# Substitutions in a nanobody against a Eubacterium zinc-ribbon protein

The starting design was a 120-residue nanobody, lying mainly across the β-strands of a zinc-ribbon domain-containing protein from Eubacterium. The structures and binding changes described here are computational predictions, not observations.

Target sequence: MTKAAKGRRFLREESKDGIVNKKQKDHTYRGVLQEIKLQSIENSRGAPICQYVFVIRQKWRLNIFIFKGVLEHDLRQFFSPGDRVTHYKGFPIPVKRGSIGPLTVCMDCGQLVKSSAHSCPYCGCVIHLEG

Starting nanobody, numbered sequentially rather than by an antibody scheme: QVQLQESGGGLVQAGGSLRLSCAASGSTDDILRTDWDRQAPGKQRELVATILWNGRANYADSVKGRFTISRDNAKNTVYLQMNSLKPEDTAVYYCNAFQLTRTGEFADYWGQGTQVTVSS

Computed backbone of the complex, before any changes:
Amino acid sequence: MTKAAKGRRFLREESKDGIVNKKQKDHTYRGVLQEIKLQSIENSRGAPICQYVFVIRQKWRLNIFIFKGVLEHDLRQFFSPGDRVTHYKGFPIPVKRGSIGPLTVCMDCGQLVKSSAHSCPYCGCVIHLEG
Amino acid sequence: QVQLQESGGGLVQAGGSLRLSCAASGSTDDILRTDWDRQAPGKQRELVATILWNGRANYADSVKGRFTISRDNAKNTVYLQMNSLKPEDTAVYYCNAFQLTRTGEFADYWGQGTQVTVSS
């Protein structure tokens, strides 16, 4: 990574984010979290990484989003099926709507950040507060 | 690699029933979701029903209450039970599976389709 992309919110069309949800172009929408699944996988060097699958329902469509990363916490403790969420275009982790505690999950890097923060201190992604 | 083969299509009178099958073969581990799509002549392909790895299902409004998607894990087969069929259900029905491999690669597979024709 030799560019100024570090520490800034990334909006790009990643192949894995290609949304196998019937090839609709990605867009921001409100939905309901249907499922979250964790898979432990290895990177090319054999080190363990987390792979989270989020299934978000928009009306009757089920859209799949994949987050891969190294986290010290389990995202399944912060998301439950039935949660009202917003999917932001280009981001694998949804943002919960409604009751927001003092910490929230960064939609880009998955780190726990203060809900009052304007941006994620780890990756620079804007923190969206949803009512 | 996964291969999908649909079967069970045919000609049926309105009000009748058919059951479609989607048999999966090959490396079928880690399939996250299987869909039934359909495409009528001159129309765009549309999603009809979805079943997730844990059995949760969802349906297009046009078929809800009439169609049921299910899975038999022993046979690696997903079914679409279609009841109360209408002429508007006439289409080629496609099975579509989404796999997320243990290396994080996403794979998308399609069957060749099976024709369903509902006569009035």

In CDR1, L32 rested on target V53 and I64, and R33 hydrogen-bonded to the backbone of target L62. CDR2 covered target V55 and L62 and made polar contacts with target E35. Framework residues L47 and A60 lay against target W60, while CDR3 reached target V20, Q51 and I66. Each trial was compared with the parent, the best design up to that point.

## Trial 1: D30N

Introducing D30N gave a predicted improvement in binding. The CDR1 aspartate had only grazed target Q39, whereas asparagine hydrogen-bonded to it, perhaps because an amide can donate as well as accept. Elsewhere, binder L47 gained contact with target R61, while binder R56 and L100 lost their packing against target E35 and I66, respectively. This variant became the parent.

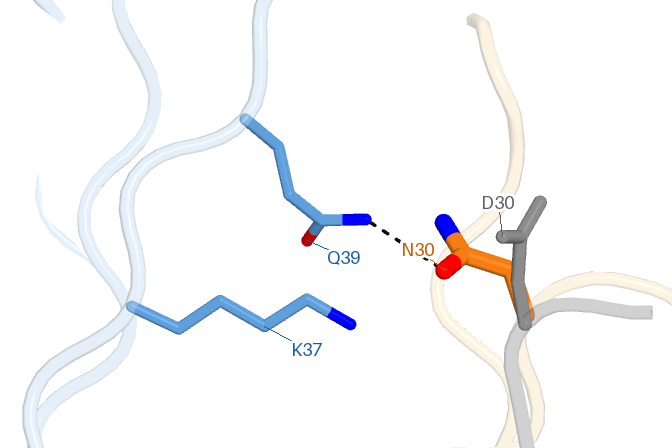
D30N near target K37 and Q39, with the old side chain gray, the new one orange and target residues blue. The close-ups each come from a single predicted structure, whose polar contacts are dashed; the text goes by what most predictions agree on, which may be fewer bonds.

## Trial 2: L32F + R102H

For L32F + R102H, the prediction was a severe impairment. L32 had sat on target V53 and I64, while R102 in CDR3 only brushed target I41 and E42. The variant had no reliable pose. Crowding by the phenyl ring is plausible, but the two substitutions could not be separated, and neither was kept.

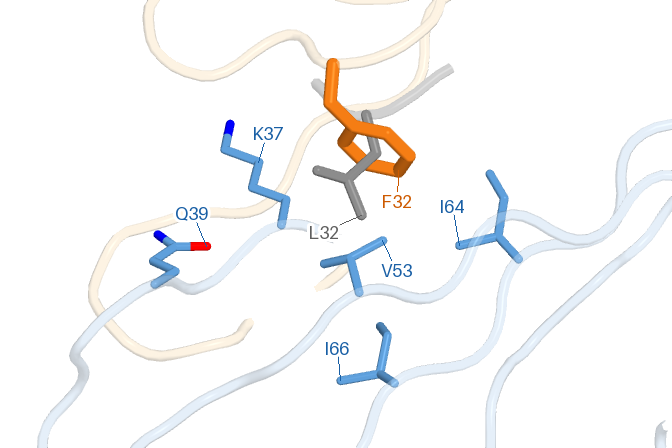
L32F with target K37, Q39, V53, I64 and I66.

## Trial 3: E105F

Put simply, E105F was predicted to make the nanobody stick far less tightly. This CDR3 glutamate had no persistent target contact, yet with phenylalanine the complex could not be placed with confidence. The contacts do not explain the loss, though an effect on loop conformation is possible. The glutamate stayed.

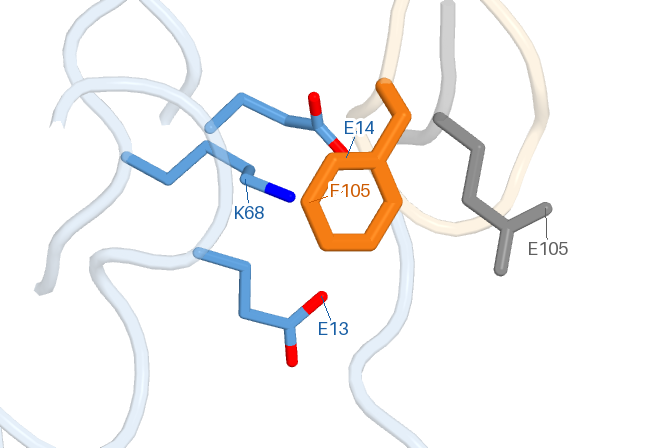
E105F overlaid on the parent's pose, with target E13, E14 and K68.

## Trial 4: L52W + F98T

L52W + F98T likely made a much looser binder than the parent. L52 in CDR2 had nestled against target V55 and L62, and F98 in CDR3 against target V20. No dependable binding mode emerged, and the pair was dropped. Tryptophan may have overfilled one site, threonine may have left the other short of hydrophobic surface, or both.

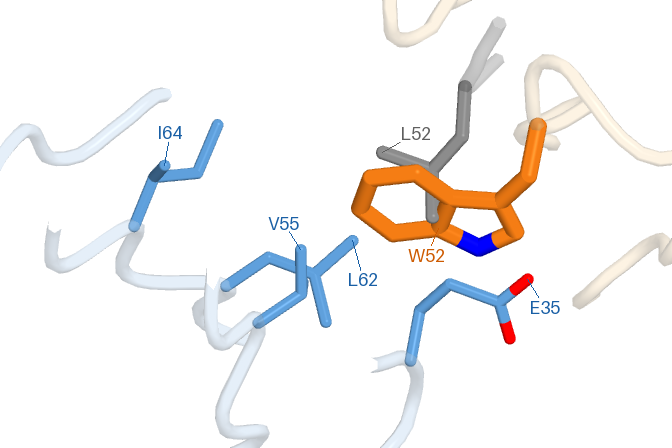
L52W with target E35, V55, L62 and I64.

## Trial 5: R33L + R56Q

With R33L + R56Q, there was essentially no shift in computed binding. Leucine at 33 kept the packing on target I64 and gave up the hydrogen bond to the target L62 backbone, but it also removed a positive charge near target K23. Glutamine at 56 hydrogen-bonded to target Q34 and E35, without arginine's salt bridge to the latter. Gains and losses may have cancelled, and the parent stood.

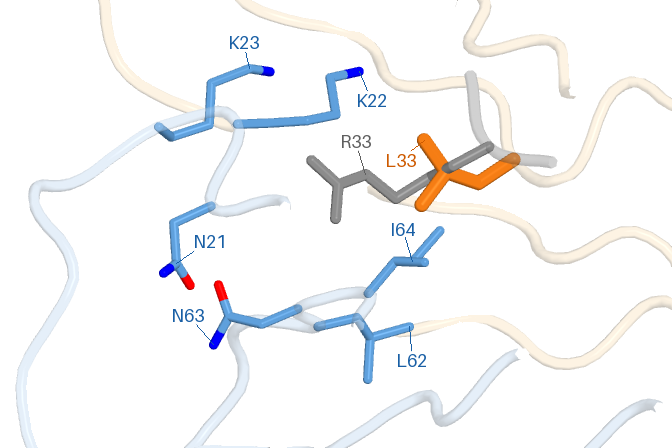
R33L among target residues including K23, L62 and I64.

## Trial 6: L32V

The modelled effect of L32V was a large impairment, and it was discarded. No convincing pose remained to show the new contacts. Valine is hydrophobic too, but shorter and branched nearer the backbone, so it probably could not reach target V53 and I64 as leucine had.

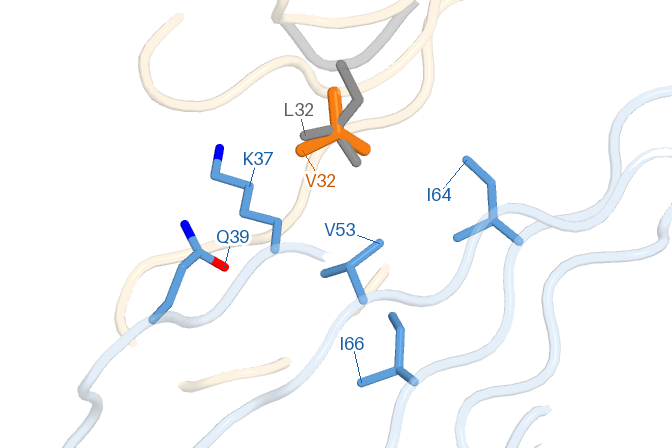
L32V with target K37, Q39, V53, I64 and I66.

## Trial 7: T50H

T50H was predicted to loosen the nanobody's grip greatly. This CDR2 threonine had lain against target L62, and with histidine the placement of the binder became uncertain. A bulkier, polar ring may not fit against that leucine. Threonine was retained.

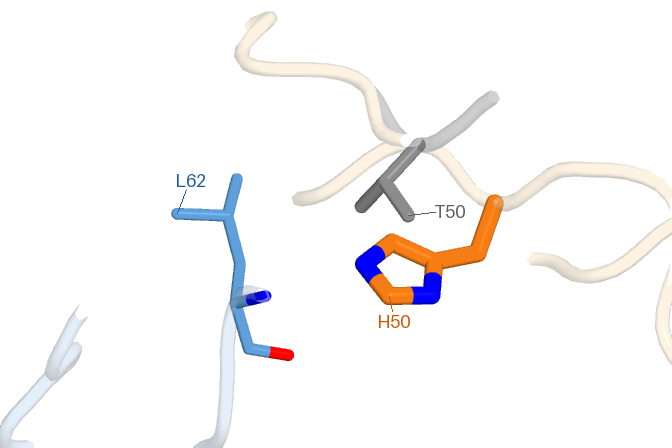
T50H beside target L62.

## Trial 8: F106V

Relative to the parent, F106V likely produced a far weaker binder. The CDR3 phenylalanine had spanned target V20 and I66, and the variant yielded no trustworthy pose. Valine presumably offered too little surface to bridge those two hydrophobic side chains, and it was not kept.

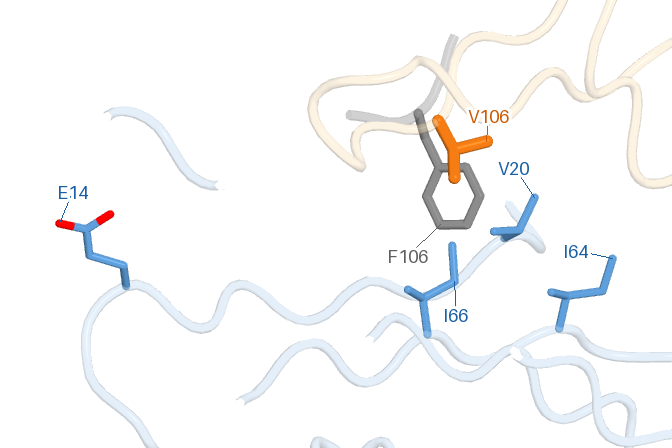
F106V with target E14, V20, I64 and I66.

## Trial 9: L32Y + L52F

Introducing L32Y + L52F brought a steep decline in predicted binding. Both leucines had faced aliphatic target residues, V53 and I64 for L32, and V55 and L62 for L52. With aromatic rings in their place, the complex was poorly defined. Either ring may have been too bulky, and this trial could not say which. The parent was unchanged.

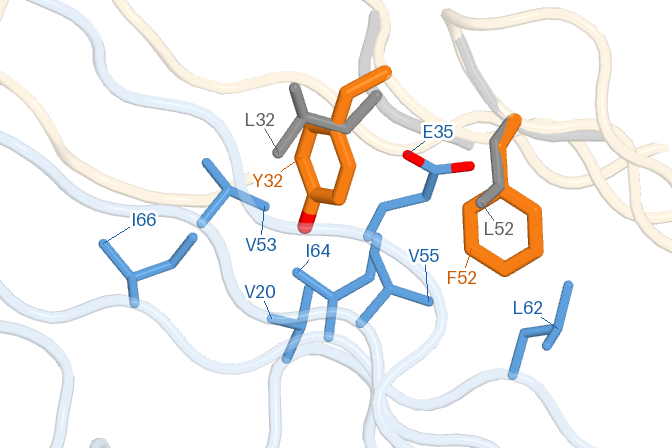
L32Y + L52F overlaid on the parent's pose, near target V53, V55, L62 and I64.

## Trial 10: R33N + R56H

R33N + R56H came out as a probable wash in the prediction. Asparagine still touched target I64, shedding both the bond to the target L62 backbone and the like charge near target K23. Histidine hydrogen-bonded to and packed on target Q34, but the salt bridge to target E35 was gone.

The pose also shifted. Binder L100 gained a backbone hydrogen bond to target Q39 and packing on target I66, while binder L47 left target R61. The pair was not adopted, but with trial 5 it suggested that the arginines were replaceable, at least together.

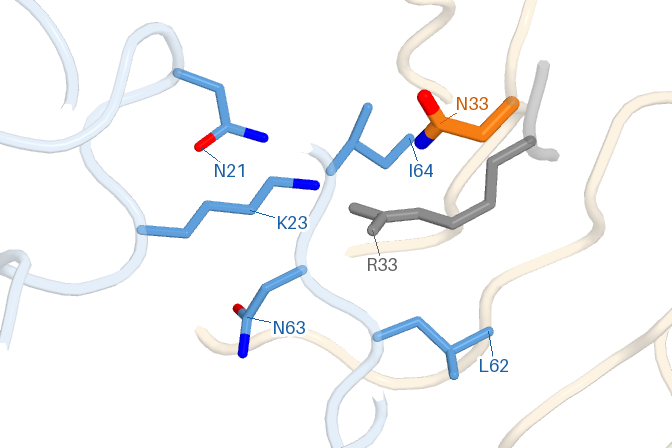
R33N among target residues including K23, L62 and I64.

## Trial 11: L52F

On its own, L52F was predicted to make the nanobody hold on far less tightly, and it was rejected. No credible pose was found. The site against target V55 and L62 apparently suited a branched leucine better than a larger, flat ring. This substitution could have accounted for trial 9 by itself, leaving the effect of L32Y unknown.

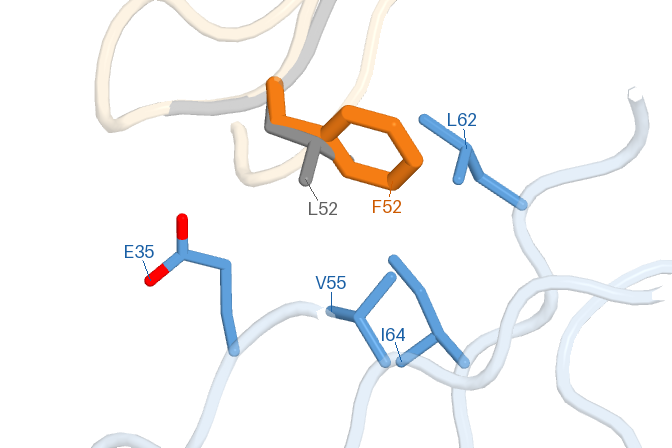
L52F overlaid on the parent's pose, with target E35, V55, L62 and I64.

## Trial 12: L100E

L100E likely left a much looser binder, by the modelling. The CDR3 leucine had packed against target Q51, and with glutamate the nanobody had no well-determined position. Although glutamine is polar, target V53 and I66 lie nearby, so partly burying a charge there may have been costly. Leucine remained.

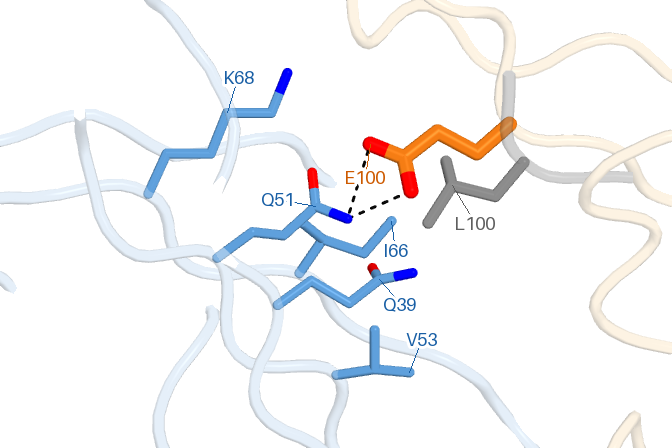
L100E with target Q39, Q51, V53, I66 and K68.

## Trial 13: N58G

Introducing N58G gave a large improvement in predicted binding. The CDR2 asparagine had hydrogen-bonded to the backbone of target W60 and packed on target W60 and L62. Glycine only skimmed those residues and target R57. Binder R56 regained its packing on target E35, while binder W53 lost a contact with target V53.

These contacts do not explain a gain of that size. Glycine may have relieved crowding or allowed a more comfortable backbone conformation. This variant, carrying D30N + N58G, became the parent.

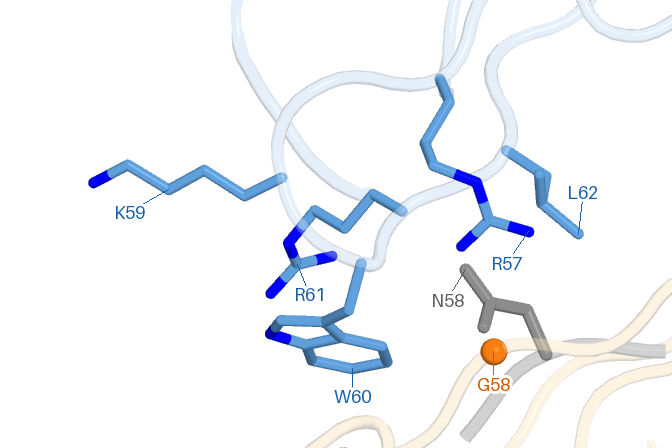
N58G with target R57, K59, W60, R61 and L62.

## Trial 14: N54T + Y59V

For N54T + Y59V, the prediction was an improvement. Both positions lie in CDR2. Threonine hydrogen-bonded to and packed against target E35, as asparagine had, and valine, like tyrosine, scarcely reached target W60. The visible difference was new packing of binder R33 on target L62. The loops may have settled a little differently, but neither substitution could be credited alone. Both were carried into the new parent.

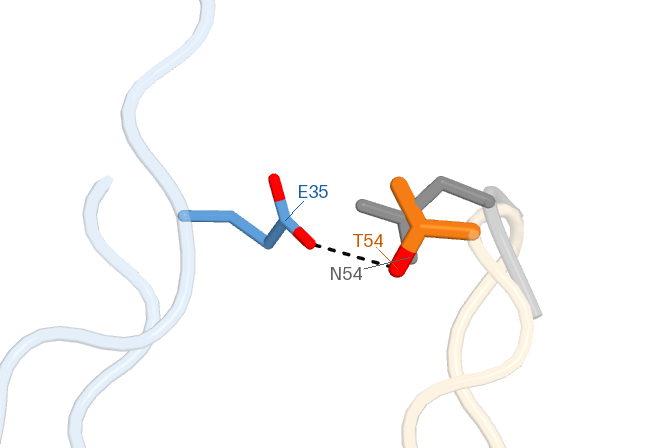
N54T beside target E35.

## Trial 15: R33I + L52F

Put simply, R33I + L52F was expected to weaken binding drastically. R33 had packed on target L62 and I64 and bonded to the former's backbone, while L52 lay on target V55 and L62. The variant could not be positioned reliably and was dropped. Since L52F alone had done the same in an earlier parent, little could be inferred about R33I.

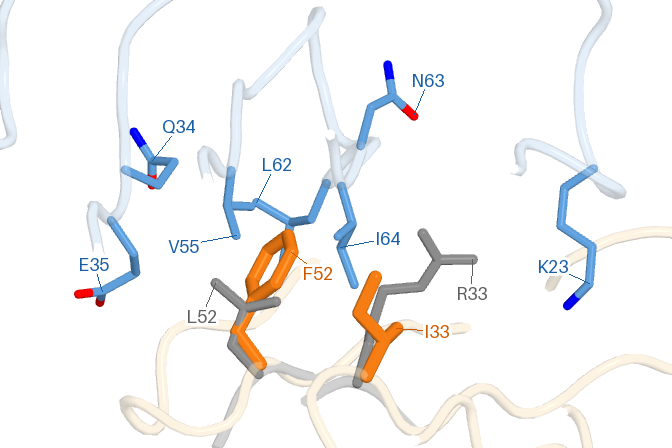
R33I + L52F overlaid on the parent's pose, near target K23, V55, L62 and I64.

## Trial 16: T103D

T103D likely made the binder neither tighter nor looser than the parent. Threonine and aspartate alike made only glancing contact with target I41, so this CDR3 position probably lay too far out for the charge to matter. It was not carried forward.

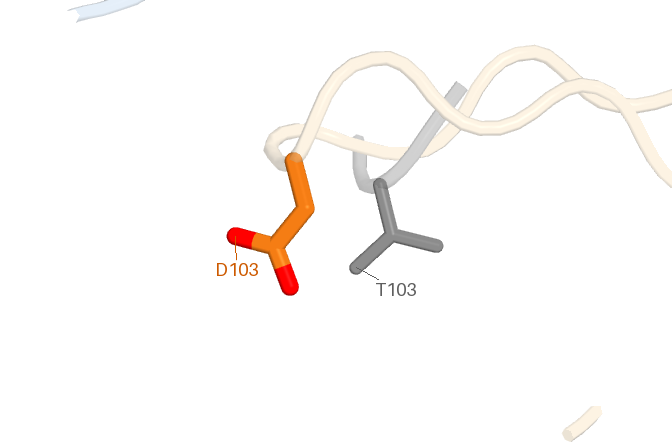
T103D, with no target residue close enough to be drawn.

## The final design

The best design came from trial 14 and carried D30N + N54T + N58G + Y59V. It was predicted to bind far better than the starting nanobody, with a confidently modelled interface.

Final sequence: QVQLQESGGGLVQAGGSLRLSCAASGSTDNILRTDWDRQAPGKQRELVATILWTGRAGVADSVKGRFTISRDNAKNTVYLQMNSLKPEDTAVYYCNAFQLTRTGEFADYWGQGTQVTVSS

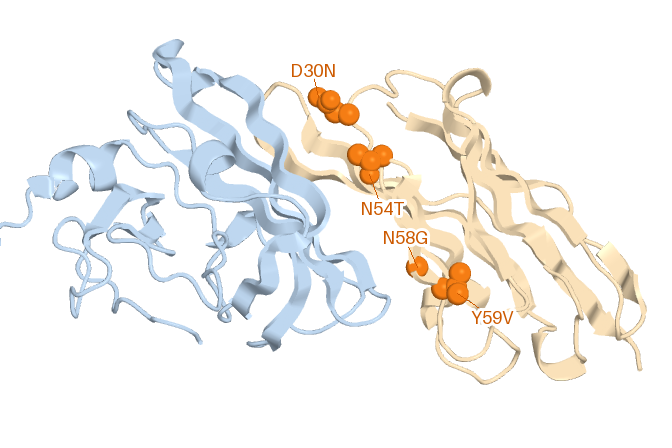
The final complex, with the target pale blue, the binder pale orange and side chains that differ from the start as orange spheres.

## What this target wants

The predictions favored closely fitted hydrophobic side chains over target V20, V53, V55, L62, I64 and I66. On the binder, that meant leucine at 32 and 52, a compact threonine at 50 and a large ring at 106, with a nonpolar residue at 100 beside target Q51.

Around that core, they favored an amide at binder 30 for target Q39, glycine at 58 near target W60, and T54 with V59, the threonine donating a hydrogen bond to target E35. In the final model, binder D35 and D37 also paired with target K23, and D108 with target K22, while binder W53 lay across target E35, K37 and V55. None of those binder positions was varied. Binder 33 and 56 tolerated some paired changes, and 103 accepted aspartate.

The predictions argued against shrinking binder 32 or 106, putting a ring at 50 or 52, placing an acid at 100, or swapping E105 for phenylalanine.